The target was a thioredoxin-like protein from Hyphomicrobiales.

Target sequence: MRAMAAELIVFERDGCPWCQRWNREVGAVYDKTDEAKRLPLRRVNLDRGTAQGLRLDMPVRFTPTFVVVDQDREVGRITGYINDDTFWGLLGTLIAKLPPPVAESSVSAIQR

Starting antibody Fv, with heavy (HC) and light (LC) chains each numbered sequentially: VH: EVQLVESGGGLVQPGGSLRLSCAASGFELELYFIHWVRQAPGKGLEWVASIVQGYLITSYADSVKGRFTISADTSKNTAYLQMNSLRAEDTAVYYCARQRHYGLAYWGQGTLVTVSS VL: DIQMTQSPSSLSASVGDRVTITCRASQSVSPYVAWYQQKPGKAPKLLIYSASNLQSGVPSRFSGSRSGTDFTLTISSLQPEDFATYYCQQYFYDPGTFGQGTKVEIK

Structure prediction before any mutation:
């Protein structure tokens, strides 16, 4: 079953200042980015007690925390938000670990 | 106000060592991707190494793996490139740069390393 | 490593000309391509990021586009200050790799 899409999960809380900053600087425009095409955003608010059956390598202790999941497996995570430049750089390193898009029939190599 | 200043270049014999410094001001160096990029005389740009000290992530070009080490000293707001076992093909101007989102937006002036007998 | 092949390696043009420089990636890196301008004795300057986004402070005559593994930098009306060497860079895969450069000279 290779139809399962990869996604970016942001774990947030109400009143979290760094979550609010991320949302202003990145979250507000994320869905329009090329990153979002590879990693649709899923939001999990820890204050509402809904983890929706996520199976993580380790518990989320800090917000914001960003987890890349592919085929129900955690690929990697970014703990905290410092600034947008570093967020995008770190996310890019995780995206590069993903296999090519599912629809591709080419023999192109994705990883180095 | 963001500024990067490289230093430590010079003339060195093959097999020798040099340590380059990249002093940062106007920002906290440990919070960003910092890159070393080199340019041989009359040639193009070649990525060398990168570091995000706050996440303890380093990366190297295959051409320098095992010979070069990138590091940072947060207390001095400075990144370093330790270059060992230098060869003639390492002769270049070495730039440090700070990554902004999707590119290298801030560059130092460069420091020249000449590896020659 | 990802190969970034620029063409042409050099070109001559007059002020006012439309200039196009192409960069081909050896595999998919879209859209993680940047374009830089470098003048002699100076550090490179970022022009375009993410294939088509203009960096702050860069004149609107510069534009970037992509098609598959091909990336294009266009200068719509060349100005005297645009005579320089231009580099593409992919930054999706480690190591980030540069094209070999395109020198734009006055005709």
């Amino acid at each position: 079953m290779r139809a399962m899409a990869a996604e970016l999960i942001v774990f947030e809380r109400d009143g979290c200042p760094w979550c609010q900053r991320w949302n202003r600087e990145v979250g507000a425009v994320y869905d329009k980015t090329d990153e979002a095409k590879r990693l649709p955003l899923r939001r999990v608010n820890l204050d509402r007690g809904t983890a929706q059956g996520l199976r993580l390598d380790m518990p989320v202790r800090f917000t914001p925390t960003f987890v890349v999941v592919d085929q129900d497996r955690e690929v990697g995570r970014i703990t905290g938000y410092i600034n947008d430049d570093t967020f995008w750089g770190l996310l890019g390193t995780l995206i590069a670990k993903l296999p090519p898009p599912v629809a591709e029939s080419s023999v192109s190599a994705i990883q180095r | 106000e963001v500024q990067l200043v490289e230093s430590g270049g010079g003339l060195v014999q093959p097999g020798g060592s040099l340590r380059l410094s990249c002093a940062a001001s106007g920002f906290e160096l440990e919070l960003y991707f910092i890159h070393w990029v080199r340019q041989a005389p009359g040639k193009g740009l070649e990525w060398v190494a990168s570091i995000v000290q706050g996440y303890l992530i380093t990366s190297y070009a295959d051409s320098v793996k095992g010979r070069f080490t990138i590091s940072a000293d947060t207390s001095k707001n400075t990144a370093y490139l330790q270059m060992n076992s230098l060869r003639a093909e390492d002769t270049a101007v070495y730039y440090c740069a700070r990554q902004r989102h999707y590119g290298l937006a801030y560059w130092g002036q460069g420091t020249l390393v000449t590896v020659s007998s | 490593d990802i190969q970034m092949t620029q063409s042409p390696s050099s070109l001559s043009a007059s002020v006012g000309d439309r200039v196009t420089i192409t960069c081909r990636a050896s595999q998919s890196v879209s859209p993680y391509v940047a374009w830089y301008q470098q003048k002699p004795g100076k550090a490179p300057k970022l022009l375009i990021y993410s294939a088509s986004n203009l960096q702050s402070g860069v004149p609107s005559r510069f534009s970037g586009s992509r098609s598959g593994t091909d990336f294009t930098l266009t200068i719509s009306s060349l100005q005297p200050e645009d005579f320089a060497t231009y580099y593409c860079q992919q930054y999706f895969y480690d190591p980030g790799t540069f094209g070999q450069g395109t020198k734009v000279e006055i005709k």

All structures and outcomes described here were computed, and none rests on a binding measurement.

## Variant 1: HC position 101

HC His101Asn, in CDR-H3, was predicted to bind far worse than the starting design. The histidine had lain against target Trp88 and hydrogen-bonded to it, while its backbone bonded to target Asp85. With asparagine, the complex could not be modelled reliably. Losing the ring may have contributed, although the size of the effect remained unexplained.

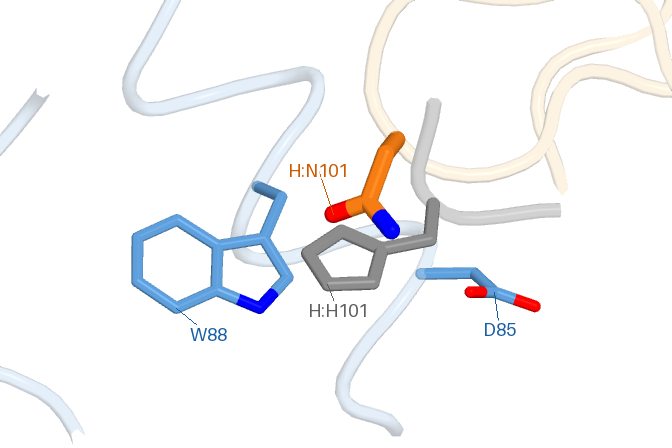
HC His101Asn is shown beside target Asp85 and Trp88, with the old side chain gray, the new one orange and target residues blue. The close-ups each come from a single predicted structure, whose polar contacts are dashed; the description keeps to bonds found in a majority of the models.

## Variant 2: HC position 32

HC Tyr32Asn, in CDR-H1, was also expected to be a much weaker binder. The tyrosine had rested against target Asn83 and Asp85, a surface that the shorter asparagine probably could not cover. No dependable binding arrangement emerged, and the starting design remained the running best.

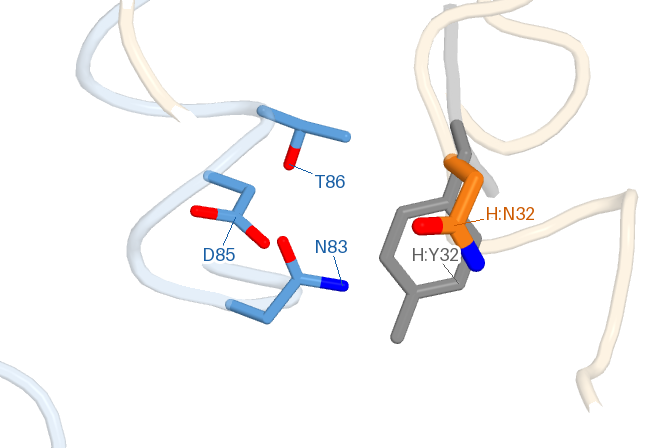
HC Tyr32Asn is shown with target Asn83, Asp85 and Thr86.

## Variant 3: LC position 32

LC Tyr32Met, in CDR-L1, greatly improved predicted binding and became the running best. The tyrosine had contacted and hydrogen-bonded to target Glu35, whereas methionine settled against target Gly92 and Ile95. Its flexible, nonpolar chain plausibly suited this hydrophobic helix surface. Elsewhere, HC Tyr102 gained a hydrogen bond to the backbone of target Trp88 and LC Pro31 reached Glu35, although HC Arg98 lost its salt bridge to target Asp85.

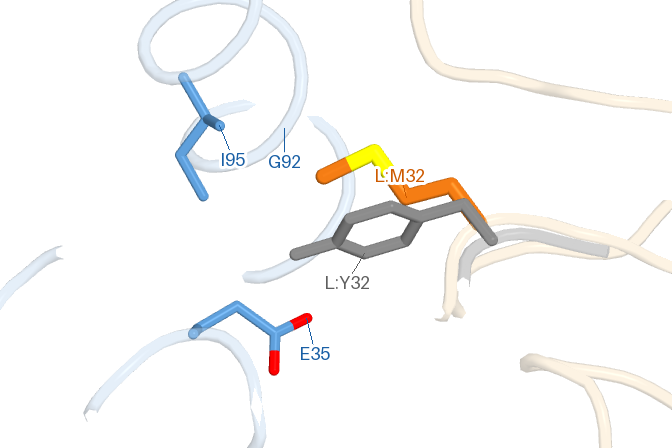
LC Tyr32Met is shown with target Glu35, Gly92 and Ile95.

## Variant 4: LC position 30

LC Ser30Asp, in CDR-L1, was predicted to be very harmful. Serine had hydrogen-bonded to target Asp34, but aspartate only grazed target Arg38 and Pro101. Repulsion from Asp34 may have displaced the loop, since LC Met32 also left target Gly92 and Ile95 for Glu35. The return of the HC Arg98 salt bridge did not compensate.

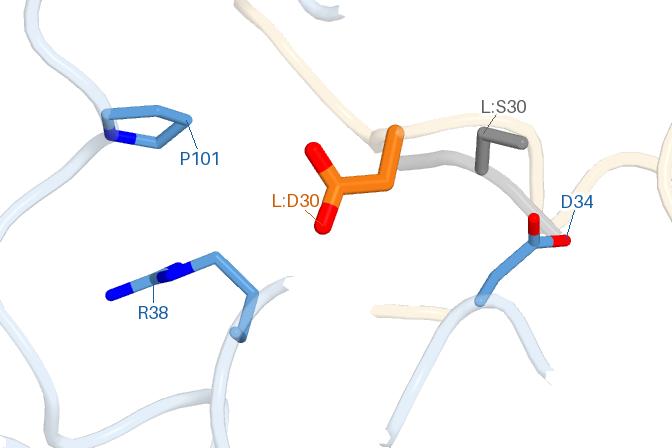
LC Ser30Asp is shown with target Asp34, Arg38 and Pro101.

## Variant 5: HC position 55 and LC position 30

Combining HC Tyr55Val with LC Ser30Thr sharply reduced predicted binding. In CDR-H2, Tyr55 had covered target Ile78, Ile82 and Leu90 and hydrogen-bonded to the backbone of Thr79 and Gly80. Valine, short and without a hydroxyl, only brushed Ile82 and Leu90. LC Thr30 meanwhile lost the bond to target Asp34. Either mutation could have been responsible.

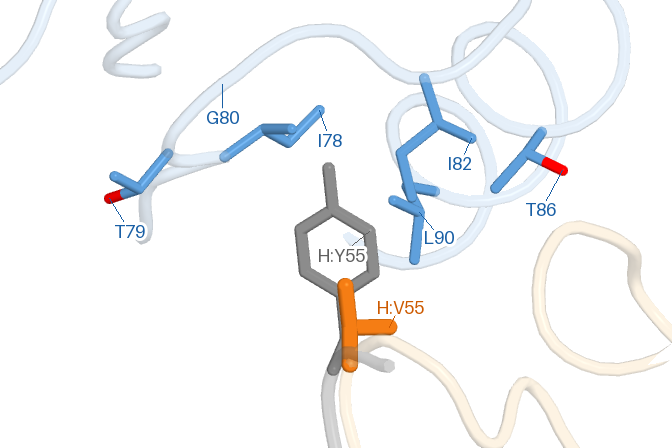
HC Tyr55Val is shown with target Ile78, Thr79, Gly80, Ile82, Thr86 and Leu90.

## Variant 6: HC positions 31 and 54, LC positions 31 and 91

The variant carrying HC Leu31Asp, HC Gly54Ser, LC Pro31Asn and LC Tyr91Leu was predicted to bind better, and all four mutations were carried forward. HC Asp31 kept the leucine's contact with target Ile82 and its backbone hydrogen bonds to Asn83 and Thr86. HC Ser54 newly skimmed Ile82, while LC Asn31 met target Asp34 and Glu35 more lightly than proline had. LC position 91 stayed clear of the target. These small shifts did not explain the gain.

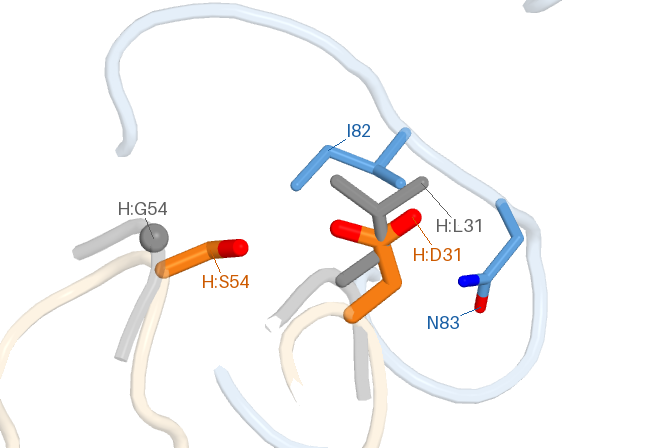
HC Leu31Asp and Gly54Ser are shown with target Ile82 and Asn83.

## Variant 7: HC positions 54, 100 and 102, LC position 30

HC Ser54Gly, HC Arg100Tyr, HC Tyr102Asn and LC Ser30Tyr together were expected to give a far weaker binder than the running best. No reliable complex was obtained. HC Tyr102 had contacted and hydrogen-bonded to target Glu35 and Trp88, and HC Arg100 had lain against target Asp85, whereas the two serines had made little or no contact. The CDR-H3 mutations were therefore plausible causes, though neither was isolated.

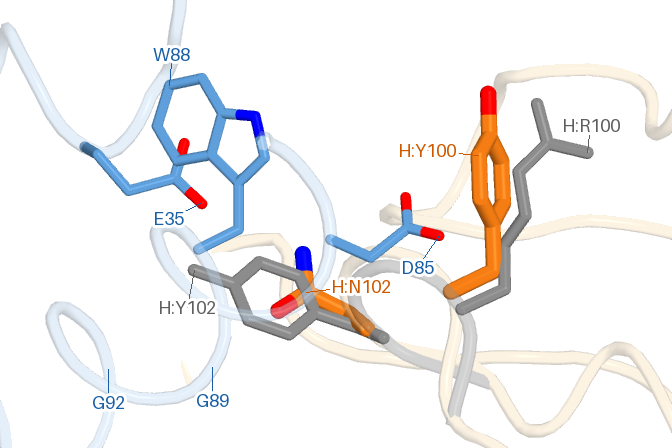
HC Tyr102Asn and Arg100Tyr are shown with target Glu35, Asp85, Trp88, Gly89 and Gly92.

## Variant 8: HC position 101 and LC position 31

Predicted binding was reduced by HC His101Phe with LC Asn31His. Phenylalanine still met target Trp88 and also lay against Asp84 and Asp85, but the backbone hydrogen bond to Asp85 disappeared. LC His31 gained a hydrogen bond to target Glu35, while HC Tyr102 lost its packing there. A nonpolar ring beside acidic residues may have been unfavorable, as may crowding around Glu35.

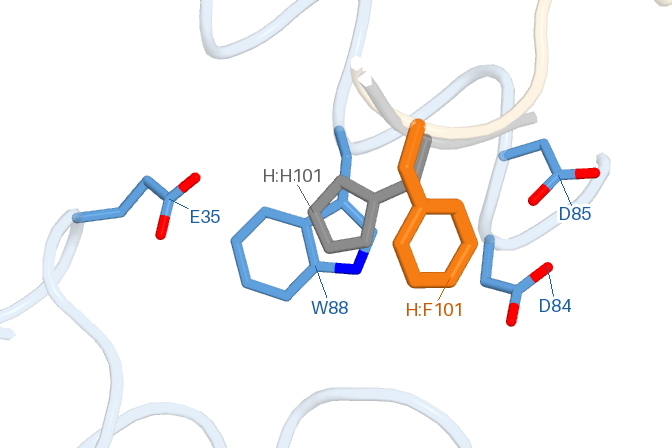
HC His101Phe is shown with target Glu35, Asp84, Asp85 and Trp88.

## Variant 9: HC positions 100 and 101

HC Arg100Lys with HC His101Ala was predicted to bind worse than the running best. Lysine preserved the positive charge and the contact with target Asp85. Alanine kept the backbone hydrogen bond to Asp85 but no longer reached target Trp88, which suggested that the missing ring was the costlier change.

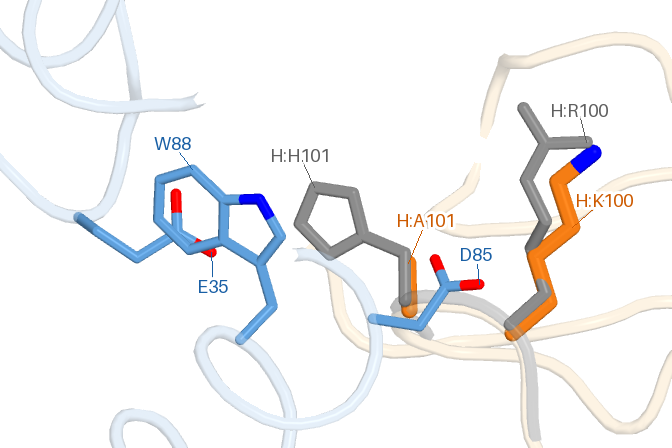
HC His101Ala and Arg100Lys are shown with target Glu35, Asp85 and Trp88.

## Variant 10: HC position 52 and LC position 93

HC Val52Leu with LC Tyr93Gly was predicted to be helpful, and this variant became the running best. In CDR-H2, valine had only just reached target Thr86, whereas the longer leucine fitted against both Thr86 and Leu90, and HC Phe33 lost its own Thr86 contact. In CDR-L3, glycine gave up the tyrosine's contact with target Ala96. Better hydrophobic filling offered a reasonable explanation, but neither mutation was tested alone.

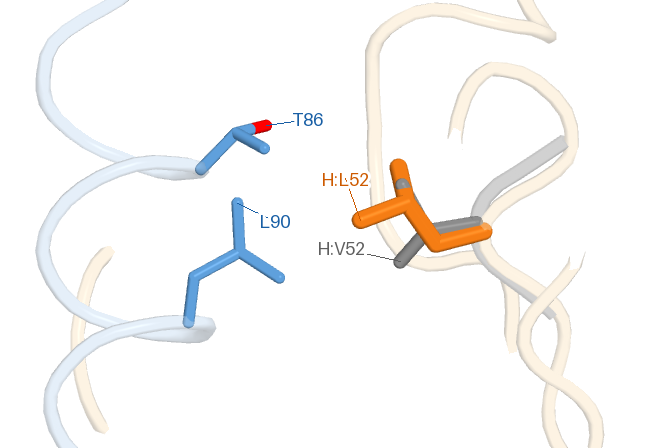
HC Val52Leu is shown with target Thr86 and Leu90.

## Variant 11: HC positions 33, 55, 98 and 102

The HC mutations Phe33Trp, Tyr55Arg, Arg98Met and Tyr102Ile together greatly reduced predicted binding. The model could not place the antibody with confidence. Phe33 had covered target Gly89 and Leu90, Tyr55 the hydrophobic patch around target Ile82, and Tyr102 target Glu35, Trp88 and Gly92, while Arg98 had again paired with target Asp85. Added bulk, a charge on a nonpolar surface, and lost polar bonds could each have contributed.

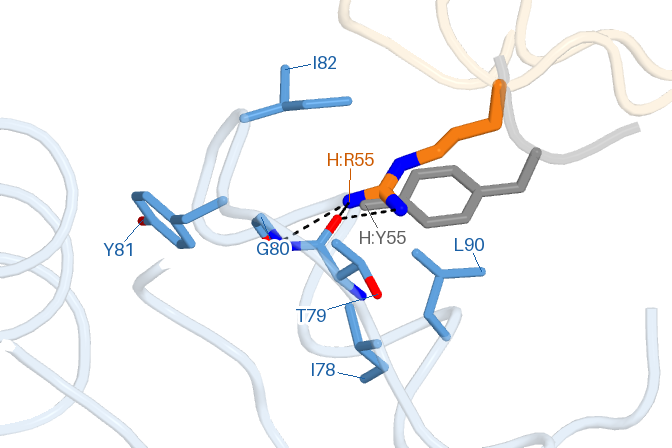
HC Tyr55Arg is shown with target Ile78, Thr79, Gly80, Tyr81, Ile82 and Leu90.

## Variant 12: HC position 54

HC Ser54Tyr left predicted binding essentially unchanged and was not retained. Tyrosine made fuller contact with target Ile82 than serine had. However, HC Tyr55 lost target Ile78 and HC His101 lost its backbone bond to target Asp85, so the gain may have been offset.

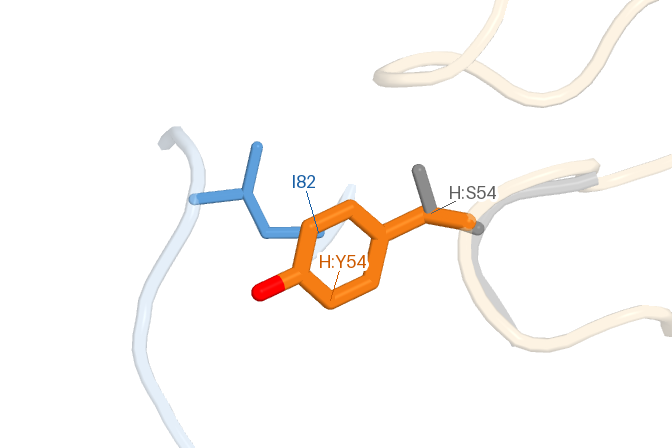
HC Ser54Tyr is shown with target Ile82.

## Variant 13: HC position 100 and LC position 30

HC Arg100Lys with LC Ser30Gly was predicted to be harmless, and the running best stood. Lysine stayed against target Asp85 without the salt bridge that arginine had by then formed. LC Ser30 had been only marginally in contact with target Glu104, so glycine apparently sacrificed little.

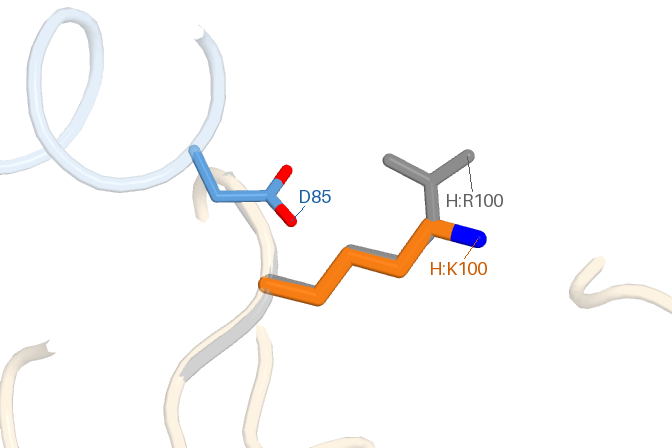
HC Arg100Lys is shown with target Asp85.

## Variant 14: HC position 100

With HC Arg100Lys alone, predicted binding was about the same, and arginine was kept. Contact with target Asp85 again survived without the salt bridge, suggesting that a long, basic side chain sufficed. This also pointed to HC His101Ala as the likelier cause of the loss in variant 9, although the background differed.

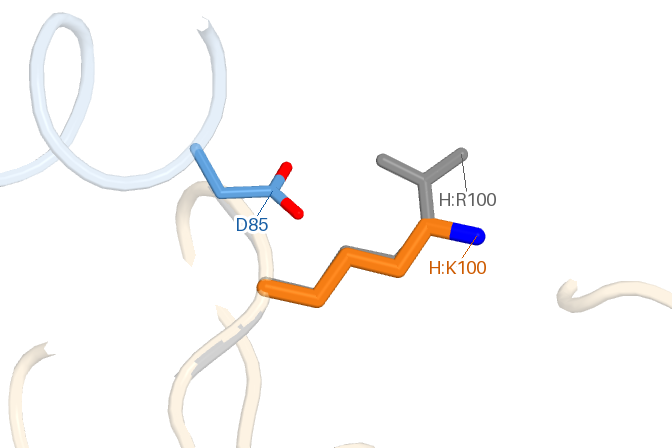
HC Arg100Lys is shown beside target Asp85.

## Variant 15: HC positions 32, 33 and 102, LC position 28

HC Tyr32Asn, HC Phe33Tyr, HC Tyr102Phe and LC Ser28Thr together were predicted to bind far worse. On the HC, Asn32 lost target Asp85 and only grazed Asn83 and Thr86, while Tyr33 kept target Gly89 but lost Leu90. Phe102 retained packing with target Trp88 and Gly92 but lost Glu35 and its hydrogen bonds. LC Thr28 lost the serine's bond to target Glu104, although LC Asn31 gained one to Glu35. Given variant 2, Tyr32Asn alone might have accounted for the decline.

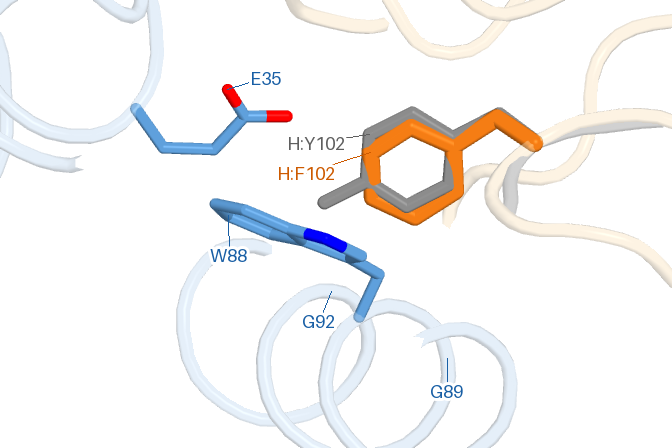
HC Tyr102Phe is shown with target Glu35, Trp88, Gly89 and Gly92.

## Variant 16: HC position 31 and LC position 28

HC Asp31Asn with LC Ser28Arg made no appreciable difference to predicted binding and was not adopted. Asparagine kept the contact with target Ile82 and the bonds to Asn83 and Thr86, which ran through the backbone and presumably depended little on side chain identity. LC Arg28 exchanged the bond to target Glu104 for one to the backbone of Leu98, and lay along Pro100 and Pro101.

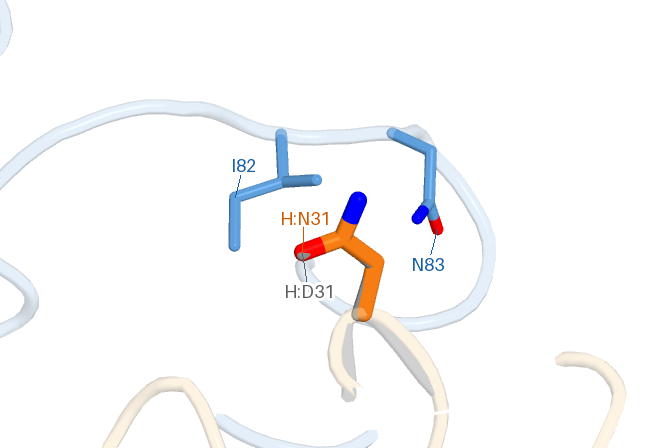
HC Asp31Asn is shown with target Ile82 and Asn83.

## What the predictions favored

The best design was variant 10, expected to be a much stronger binder than the start. It carried HC Leu31Asp, Val52Leu and Gly54Ser with LC Pro31Asn, Tyr32Met, Tyr91Leu and Tyr93Gly.

Final sequence: VH: EVQLVESGGGLVQPGGSLRLSCAASGFELEDYFIHWVRQAPGKGLEWVASILQSYLITSYADSVKGRFTISADTSKNTAYLQMNSLRAEDTAVYYCARQRHYGLAYWGQGTLVTVSS VL: DIQMTQSPSSLSASVGDRVTITCRASQSVSNMVAWYQQKPGKAPKLLIYSASNLQSGVPSRFSGSRSGTDFTLTISSLQPEDFATYYCQQLFGDPGTFGQGTKVEIK

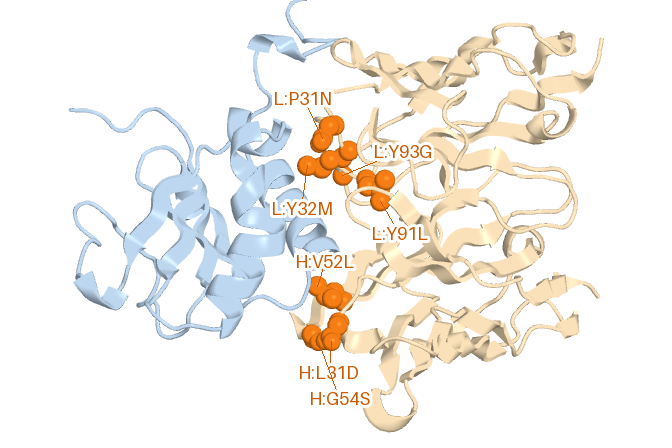
The final complex is shown with the target pale blue, the binder pale orange and side chains differing from the start as orange spheres.

The predictions favored nonpolar coverage of the target helix spanning Thr86 to Ala96. The clearest gain came from methionine at LC 32, against Gly92 and Ile95, while HC Phe33, HC Leu52 and LC Phe92 covered other parts of that helix. Rings with polar groups suited the neighboring sites: HC Tyr32 at target Asn83 and Asp85, and HC His101 at Trp88. The same appeared true of HC Tyr55 at the target Ile82 patch and HC Tyr102 between Glu35 and Trp88, although these were only changed alongside other mutations. Target Asp85 was met by HC Arg98 and by arginine or lysine at HC 100.

HC 31 and 54 and LC 28 appeared tolerant. The changes to avoid were shrinking the HC aromatic residues, replacing HC His101, and placing an acidic side chain at LC 30, near target Asp34.